# Mutating a nanobody against an Actinomyces mRNA interferase

The target is an mRNA interferase from Actinomyces: MGVGRVELTPQPRTGELWWAAPDPSVGREQAGRRPVLVISNARYHDAVTMLVVTVPVTSVDRHWPNHVRIPGGADLPRDSFAMTEQVRTISRARLVGRIGAVEADALADVLRWVRDWIA

The starting nanobody, numbered sequentially along its chain, is: QVQLQESGGGLVQAGGSLRLSCAASGFTVSLYDTGWYRQAPGKEREFVAFIFYNGKTLYADSVKGRFTISRDNAKNTVYLQMNSLKPEDTAVYYCARYEYRDFTEIDYWGQGTQVTVSS

Predicted complex (target, then binder):
Amino acid sequence: MGVGRVELTPQPRTGELWWAAPDPSVGREQAGRRPVLVISNARYHDAVTMLVVTVPVTSVDRHWPNHVRIPGGADLPRDSFAMTEQVRTISRARLVGRIGAVEADALADVLRWVRDWIA
Amino acid sequence: QVQLQESGGGLVQAGGSLRLSCAASGFTVSLYDTGWYRQAPGKEREFVAFIFYNGKTLYADSVKGRFTISRDNAKNTVYLQMNSLKPEDTAVYYCARYEYRDFTEIDYWGQGTQVTVSS
């Protein structure tokens, strides 16, 4: 039952940016795609094979310290901001394309803020 | 409909204090993220302070230790206590509400209240 699903299921890794589709209950696909940053670790991904923990990424700079800057030029053309207070567990089916990976310092900052919100 | 009504602005001497109020209607203030921005003449609007739904507060570096954001849930009102005011704090102060709903970011703004700090 699961062999074909494993091959078709996205394989996100911690620190990767992915294009994500909106929740199907919202009713819009592709037009509302948004980058998300994967923050769940490898043990989570091995155990919880259909889900991923993410923070959304915006291009709007609100100058909030908890919106962690991801410098443009890596795999996105502009500076982007990880909204660490908006942690979401989403279905991997919403991941529609890998963008790239953020630098280790940015990931560490995001994880520090997420821990501050939830732990 | 969502409305934010600022009050409490005015003219004050440097070193003085003011308390701004943001009376919210059309929503319950404790369920959303609400805060303050300011805009001086000829300058971009800048973040001042936010209080999040869970009670966590964040401040711009320029106001830390001098300004305190709080809310009174019974009055559905957010406050900004501004102490040790400086001429550089002269600006129109805007109350704002932020909401994130699955890839949609929504910002609501009040009309603003003028704060003038004389030297």
């Amino acid at each position: 039952m699961g062999v074909g699903r494993v091959e078709l299921t996205p394989q996100p890794r911690t620190g990767e940016l992915w294009w994500a589709a909106p929740d199907p209950s919202v009713g819009r696909e592709q037009a509302g795609r948004r980058p998300v940053l994967v923050i769940s670790n490898a043990r989570y991904h091995d155990a919880v094979t259909m889900l991923v923990v993410t923070v959304p990424v915006t291009s709007v700079d609100r100058h909030w310290p908890n919106h962690v800057r991801i410098p443009g030029g890596a795999d996105l053309p502009r500076d982007s901001f990880a909204m660490t207070e908006q942690v979401r567990t989403i279905s991997r089916a919403r991941l529609v394309g890998r963008i790239g990976a953020v630098e280790a310092d940015a990931l560490a900052d995001v994880l520090r803020w997420v821990r501050d919100w939830i732990a | 409909q969502v409305q934010l009504q600022e009050s409490g602005g005015g003219l004050v001497q440097a070193g003085g204090s003011l308390r701004l109020s943001c009376a919210a209607s059309g929503f319950t203030v404790s369920l959303y993220d609400t805060g303050w921005y300011r805009q001086a003449p000829g300058k971009e609007r800048e973040f001042v302070a936010f209080i999040f739904y869970n009670g966590k507060t964040l401040y711009a570096d320029s106001v830390k230790g001098r300004f305190t954001i709080s809310r009174d849930n019974a009055k559905n009102t957010v406050y900004l206590q501004m102490n040790s005011l400086k001429p550089e704090d002269t600006a129109v102060y805007y109350c704002a509400r932020y909401e994130y709903r699955d890839f949609t970011e929504i910002d609501y703004w009040g009309q603003g209240t003028q704060v003038t700090v004389s030297s």

All structures and effects on binding described here are a computational model's presumably reasonable guesses, and none has been measured.

## The CDR3 loop

What does F103Y, in the binder's CDR3, do to the starting design?

Prediction: The mutant ranks far lower. F103 lies against target A20, A21, P22, R34 and V36, with a backbone hydrogen bond to R34. With tyrosine, the binder cannot be placed reliably, perhaps because this largely nonpolar patch accommodates a hydroxyl poorly.

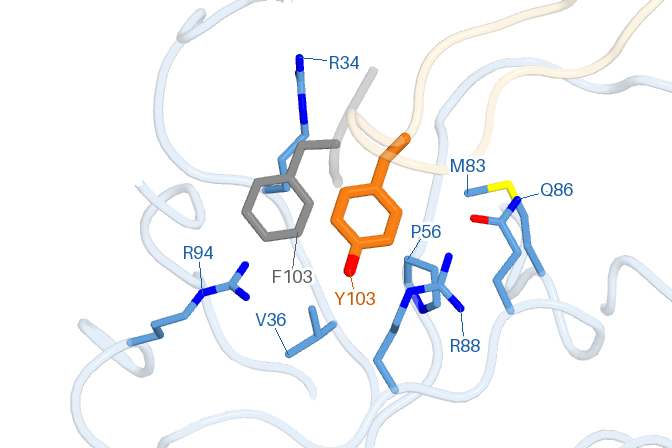
F103Y near target R34, V36 and R94, with the old side chain gray, the new one orange and target residues blue. Only one of the repeated predictions is pictured each time, with dashes for its possible hydrogen bonds; some don't hold up in repeat predictions, and the text doesn't count them.

How does the starting design respond to Y100F, which removes a hydroxyl in the same loop?

Prediction: It ranks higher, and this mutant becomes the working design. The ring still meets target P56, M83 and Q86, and exchanges R88 for R34. A less polar ring plausibly suits the proline and methionine.

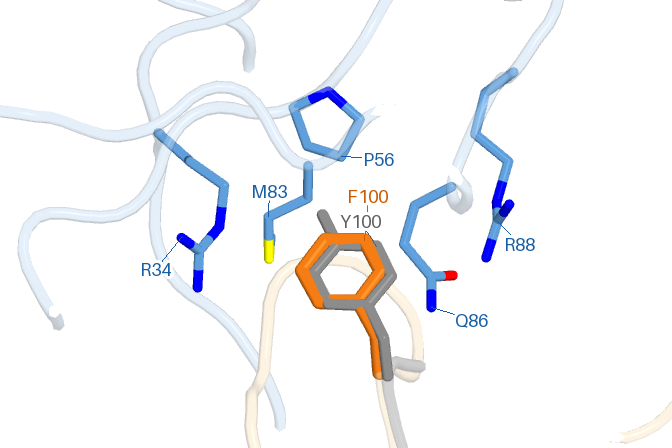
Y100F among target R34, P56, M83, Q86 and R88.

What follows when T104R adds a positive charge to CDR3?

Prediction: The rank is essentially unchanged, and T104 stays. Both side chains only graze target Q30, A31 and R34, so arginine appears to find no useful partner.

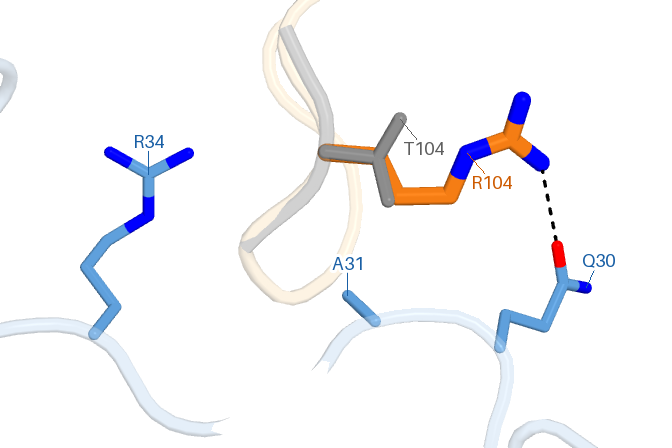
T104R beside target Q30, A31 and R34.

And T104S, which removes a methyl group?

Prediction: This ranks far below the working design. Serine brushes only target R34. Elsewhere, binder K56 loses its salt bridge to target D116, binder D102 leaves target V26, and binder F103 loses its backbone hydrogen bond. The binder may sit differently, although the local contacts do not show why.

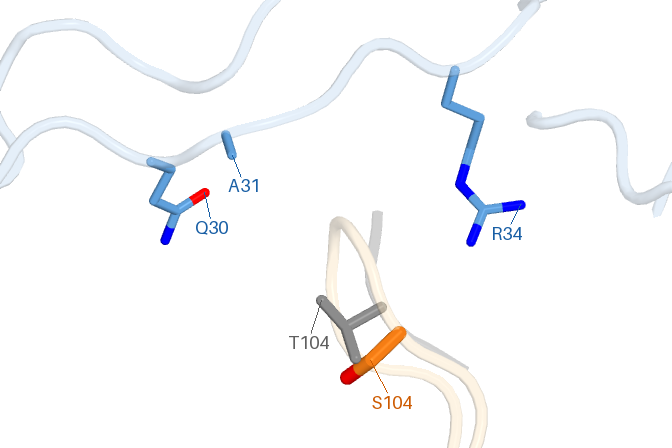
T104S with target Q30, A31 and R34.

Where does Y98F, another CDR3 hydroxyl removal, place the design?

Prediction: Lower than the working design. Either ring rests against target R62 and W64. Binder Y37 gains a hydrogen bond to the target's R62 backbone, but binder L58 and F100 lose contact with target N66 and R34, respectively. The cost therefore seems indirect.

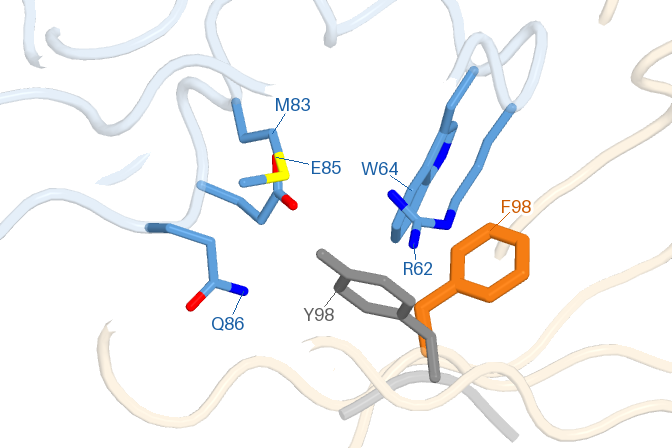
Y98F near target R62, W64, M83, E85 and Q86.

What happens when F100I replaces a CDR3 ring with a branched side chain?

Prediction: The mutant ranks lower. Isoleucine keeps target M83 and Q86 but misses R34 and P56, and binder E105 loses its salt bridge to target R34. Hydrophobicity alone seems insufficient without the ring's reach.

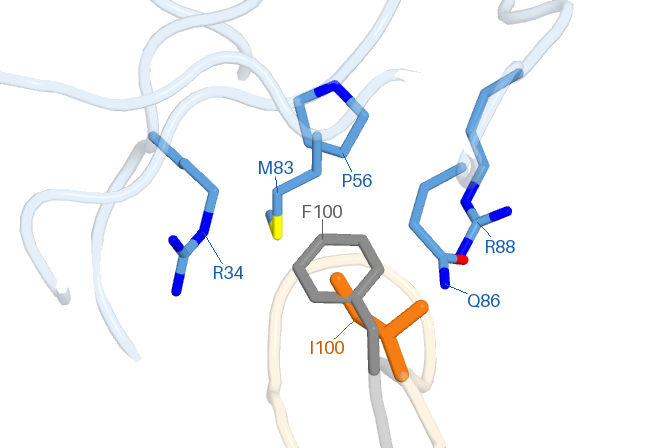
F100I amid target R34, P56, M83 and Q86.

How does an aromatic ring fare in T104Y?

Prediction: It ranks far lower. Tyrosine settles against target Q30, which threonine only skims, while binder E105 loses its packing against target R34. These small changes do not explain so large a drop.

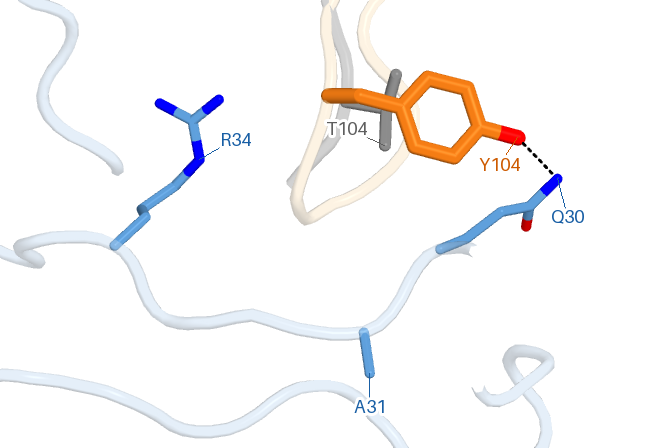
T104Y next to target Q30, A31 and R34.

## Around target W64

What is the effect of F50M in the binder's CDR2?

Prediction: A far lower rank results. F50 presses against target W64, and the methionine mutant has no dependable modelled arrangement. A flexible chain probably cannot replace a flat, rigid ring against the tryptophan.

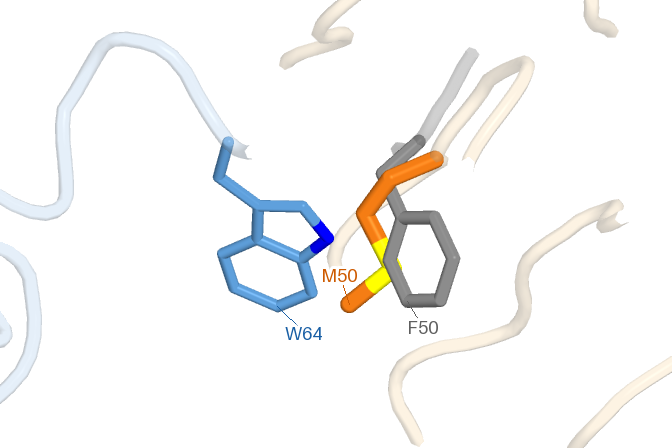
F50M beside target W64.

What if Y98E puts an acidic CDR3 residue near target R62?

Prediction: The design ranks far lower. Glutamate could in principle pair with arginine, but no trustworthy complex emerges. Losing the ring that lies against target R62 and W64 is a likely cause.

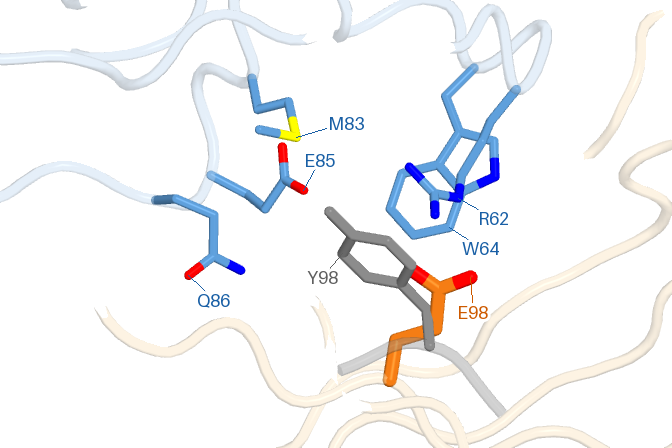
Y98E with target R62, W64 and E85.

## The patch around target A20 and V36

How does D102W, a swap of charge for bulk in CDR3, compare?

Prediction: It ranks lower. D102 touches target V26, hydrogen-bonds to the D23 backbone and forms a salt bridge with R94. Tryptophan instead covers target A20, A21, P22, R34, V36 and R94, and takes up a backbone hydrogen bond to R34. Binder F103 loses that bond, along with target A20 and A21, suggesting that the neighboring rings compete for one site.

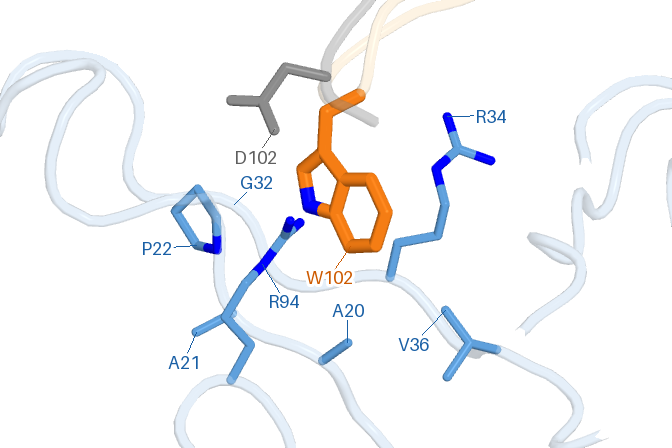
D102W among target A20, A21, P22, R34, V36 and R94.

What does F103Y do with Y100F in place?

Prediction: Again the mutant ranks far lower. Phenylalanine's fit against target A20, A21, P22, R34 and V36 gives way to an uncertain placement, so Y100F does not make tyrosine acceptable here.

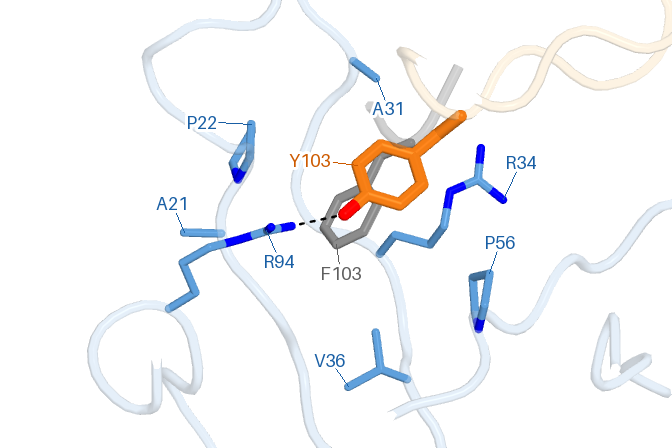
F103Y near target A21, P22, R34 and V36.

What about F103W at the same position?

Prediction: This ranks higher, making Y100F+F103W the working design. Tryptophan retains phenylalanine's contacts, reaches target R94 and hydrogen-bonds to the target's A20 backbone, although binder E105 stops packing against target R34. The indole offers more surface, and its NH is presumably better positioned than tyrosine's hydroxyl.

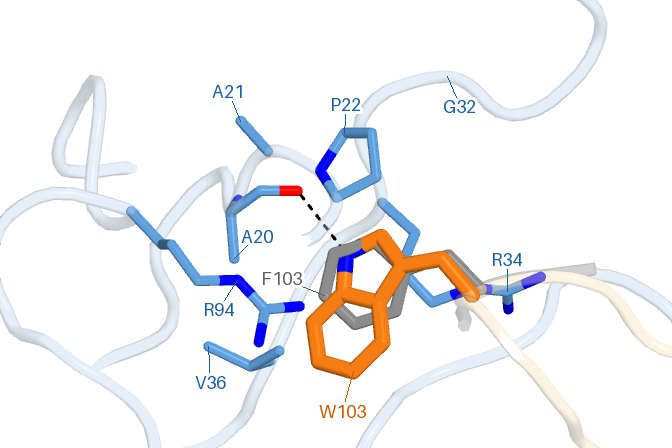
F103W with target A20, A21, P22, R34, V36 and R94.

## CDR3 beside target M83 and R62

With W103 present, what comes of F100Y, restoring the starting residue?

Prediction: The mutant ranks far lower. In the working design, F100 now contacts target R88, including through a backbone hydrogen bond, as well as R34, P56, M83 and Q86. Tyrosine loses that bond and R34, while binder F52 parts from target E85. Phenylalanine is thus favored in both backgrounds.

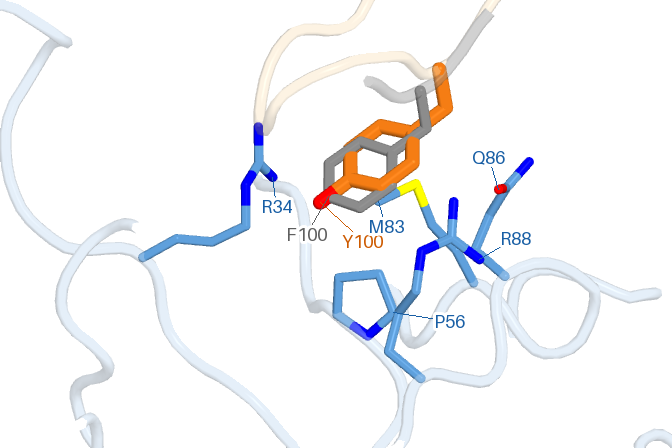
F100Y amid target R34, P56, M83, Q86 and R88.

How does D107Q, which neutralizes a CDR3 charge, turn out?

Prediction: It ranks lower. The salt bridge to target R62 dwindles to a glancing contact, and binder D102 leaves target V26. Binder E105 regains packing against target R34, but that apparently does not make up for the charge pair.

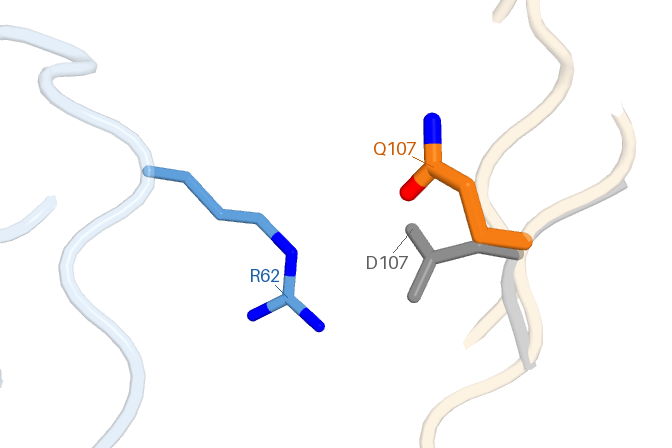
D107Q beside target R62.

## CDR2 near target W113 and W117

What does enlarging a CDR2 side chain with L58W do?

Prediction: The design ranks lower. Leucine touches target P65, N66 and W113, whereas tryptophan gives up N66. Binder F47 and F52 also lose target P65 and E85, respectively, suggesting that the bulk disturbs nearby packing.

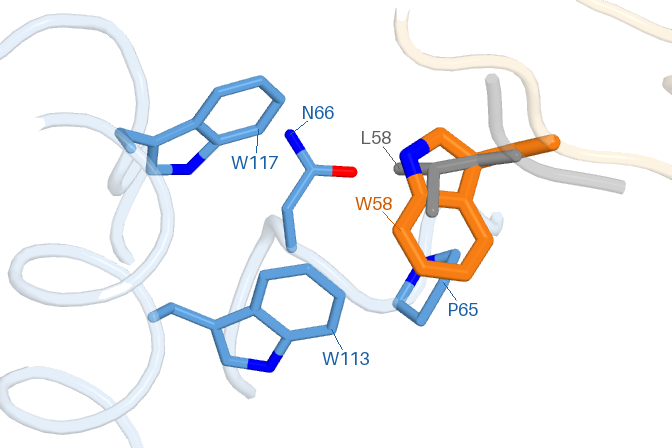
L58W near target P65, N66, W113 and W117.

How does N54V, a nonpolar replacement in CDR2, compare?

Prediction: It ranks about level with the working design, which keeps N54. Asparagine only brushes target W117 and valine makes no lasting contact, so little seems to be at stake.

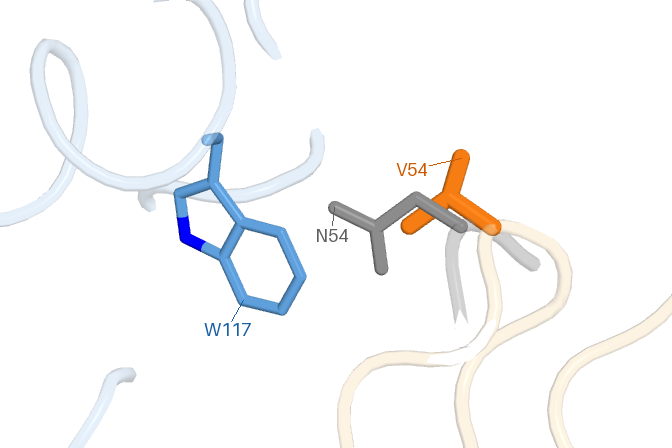
N54V with target W117.

## The whole interface

The best design carries Y100F+F103W and ranks far higher than the start, with a confidently predicted interface: QVQLQESGGGLVQAGGSLRLSCAASGFTVSLYDTGWYRQAPGKEREFVAFIFYNGKTLYADSVKGRFTISRDNAKNTVYLQMNSLKPEDTAVYYCARYEFRDWTEIDYWGQGTQVTVSS

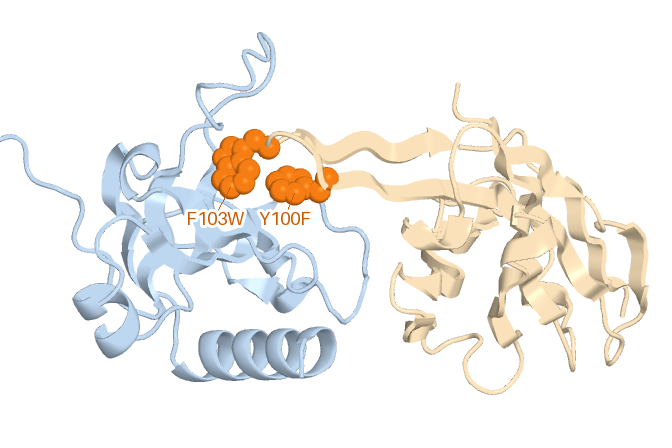
The final complex, with the target pale blue, the binder pale orange and the Y100F+F103W side chains as orange spheres.

The predictions favor closely fitted aromatic residues in CDR3. Binder position 103 does best with tryptophan, which spans the target patch around A20, P22 and V36 and hydrogen-bonds to its backbone. Position 100 prefers phenylalanine against target P56, M83 and Q86. Around target W64, the predictions support keeping binder F50 and Y98. Binder Y37, F47 and F52 also contact that tryptophan, though their roles are untested by mutation.

Charge pairs complement this packing. Binder D107 is favored over glutamine opposite target R62. The modelled salt bridges from binder E105 to target R34 and R62, and from binder K56 to target D116, persist but are not directly tested.

The predictions argue against tyrosine at binder positions 100 and 103, nonaromatic replacements at 50, 98 and 100, and tryptophan at 58 or 102. Light contact is no guarantee of freedom either: position 54 accepts valine and 104 accepts arginine, but serine or tyrosine at 104 carries a large predicted cost.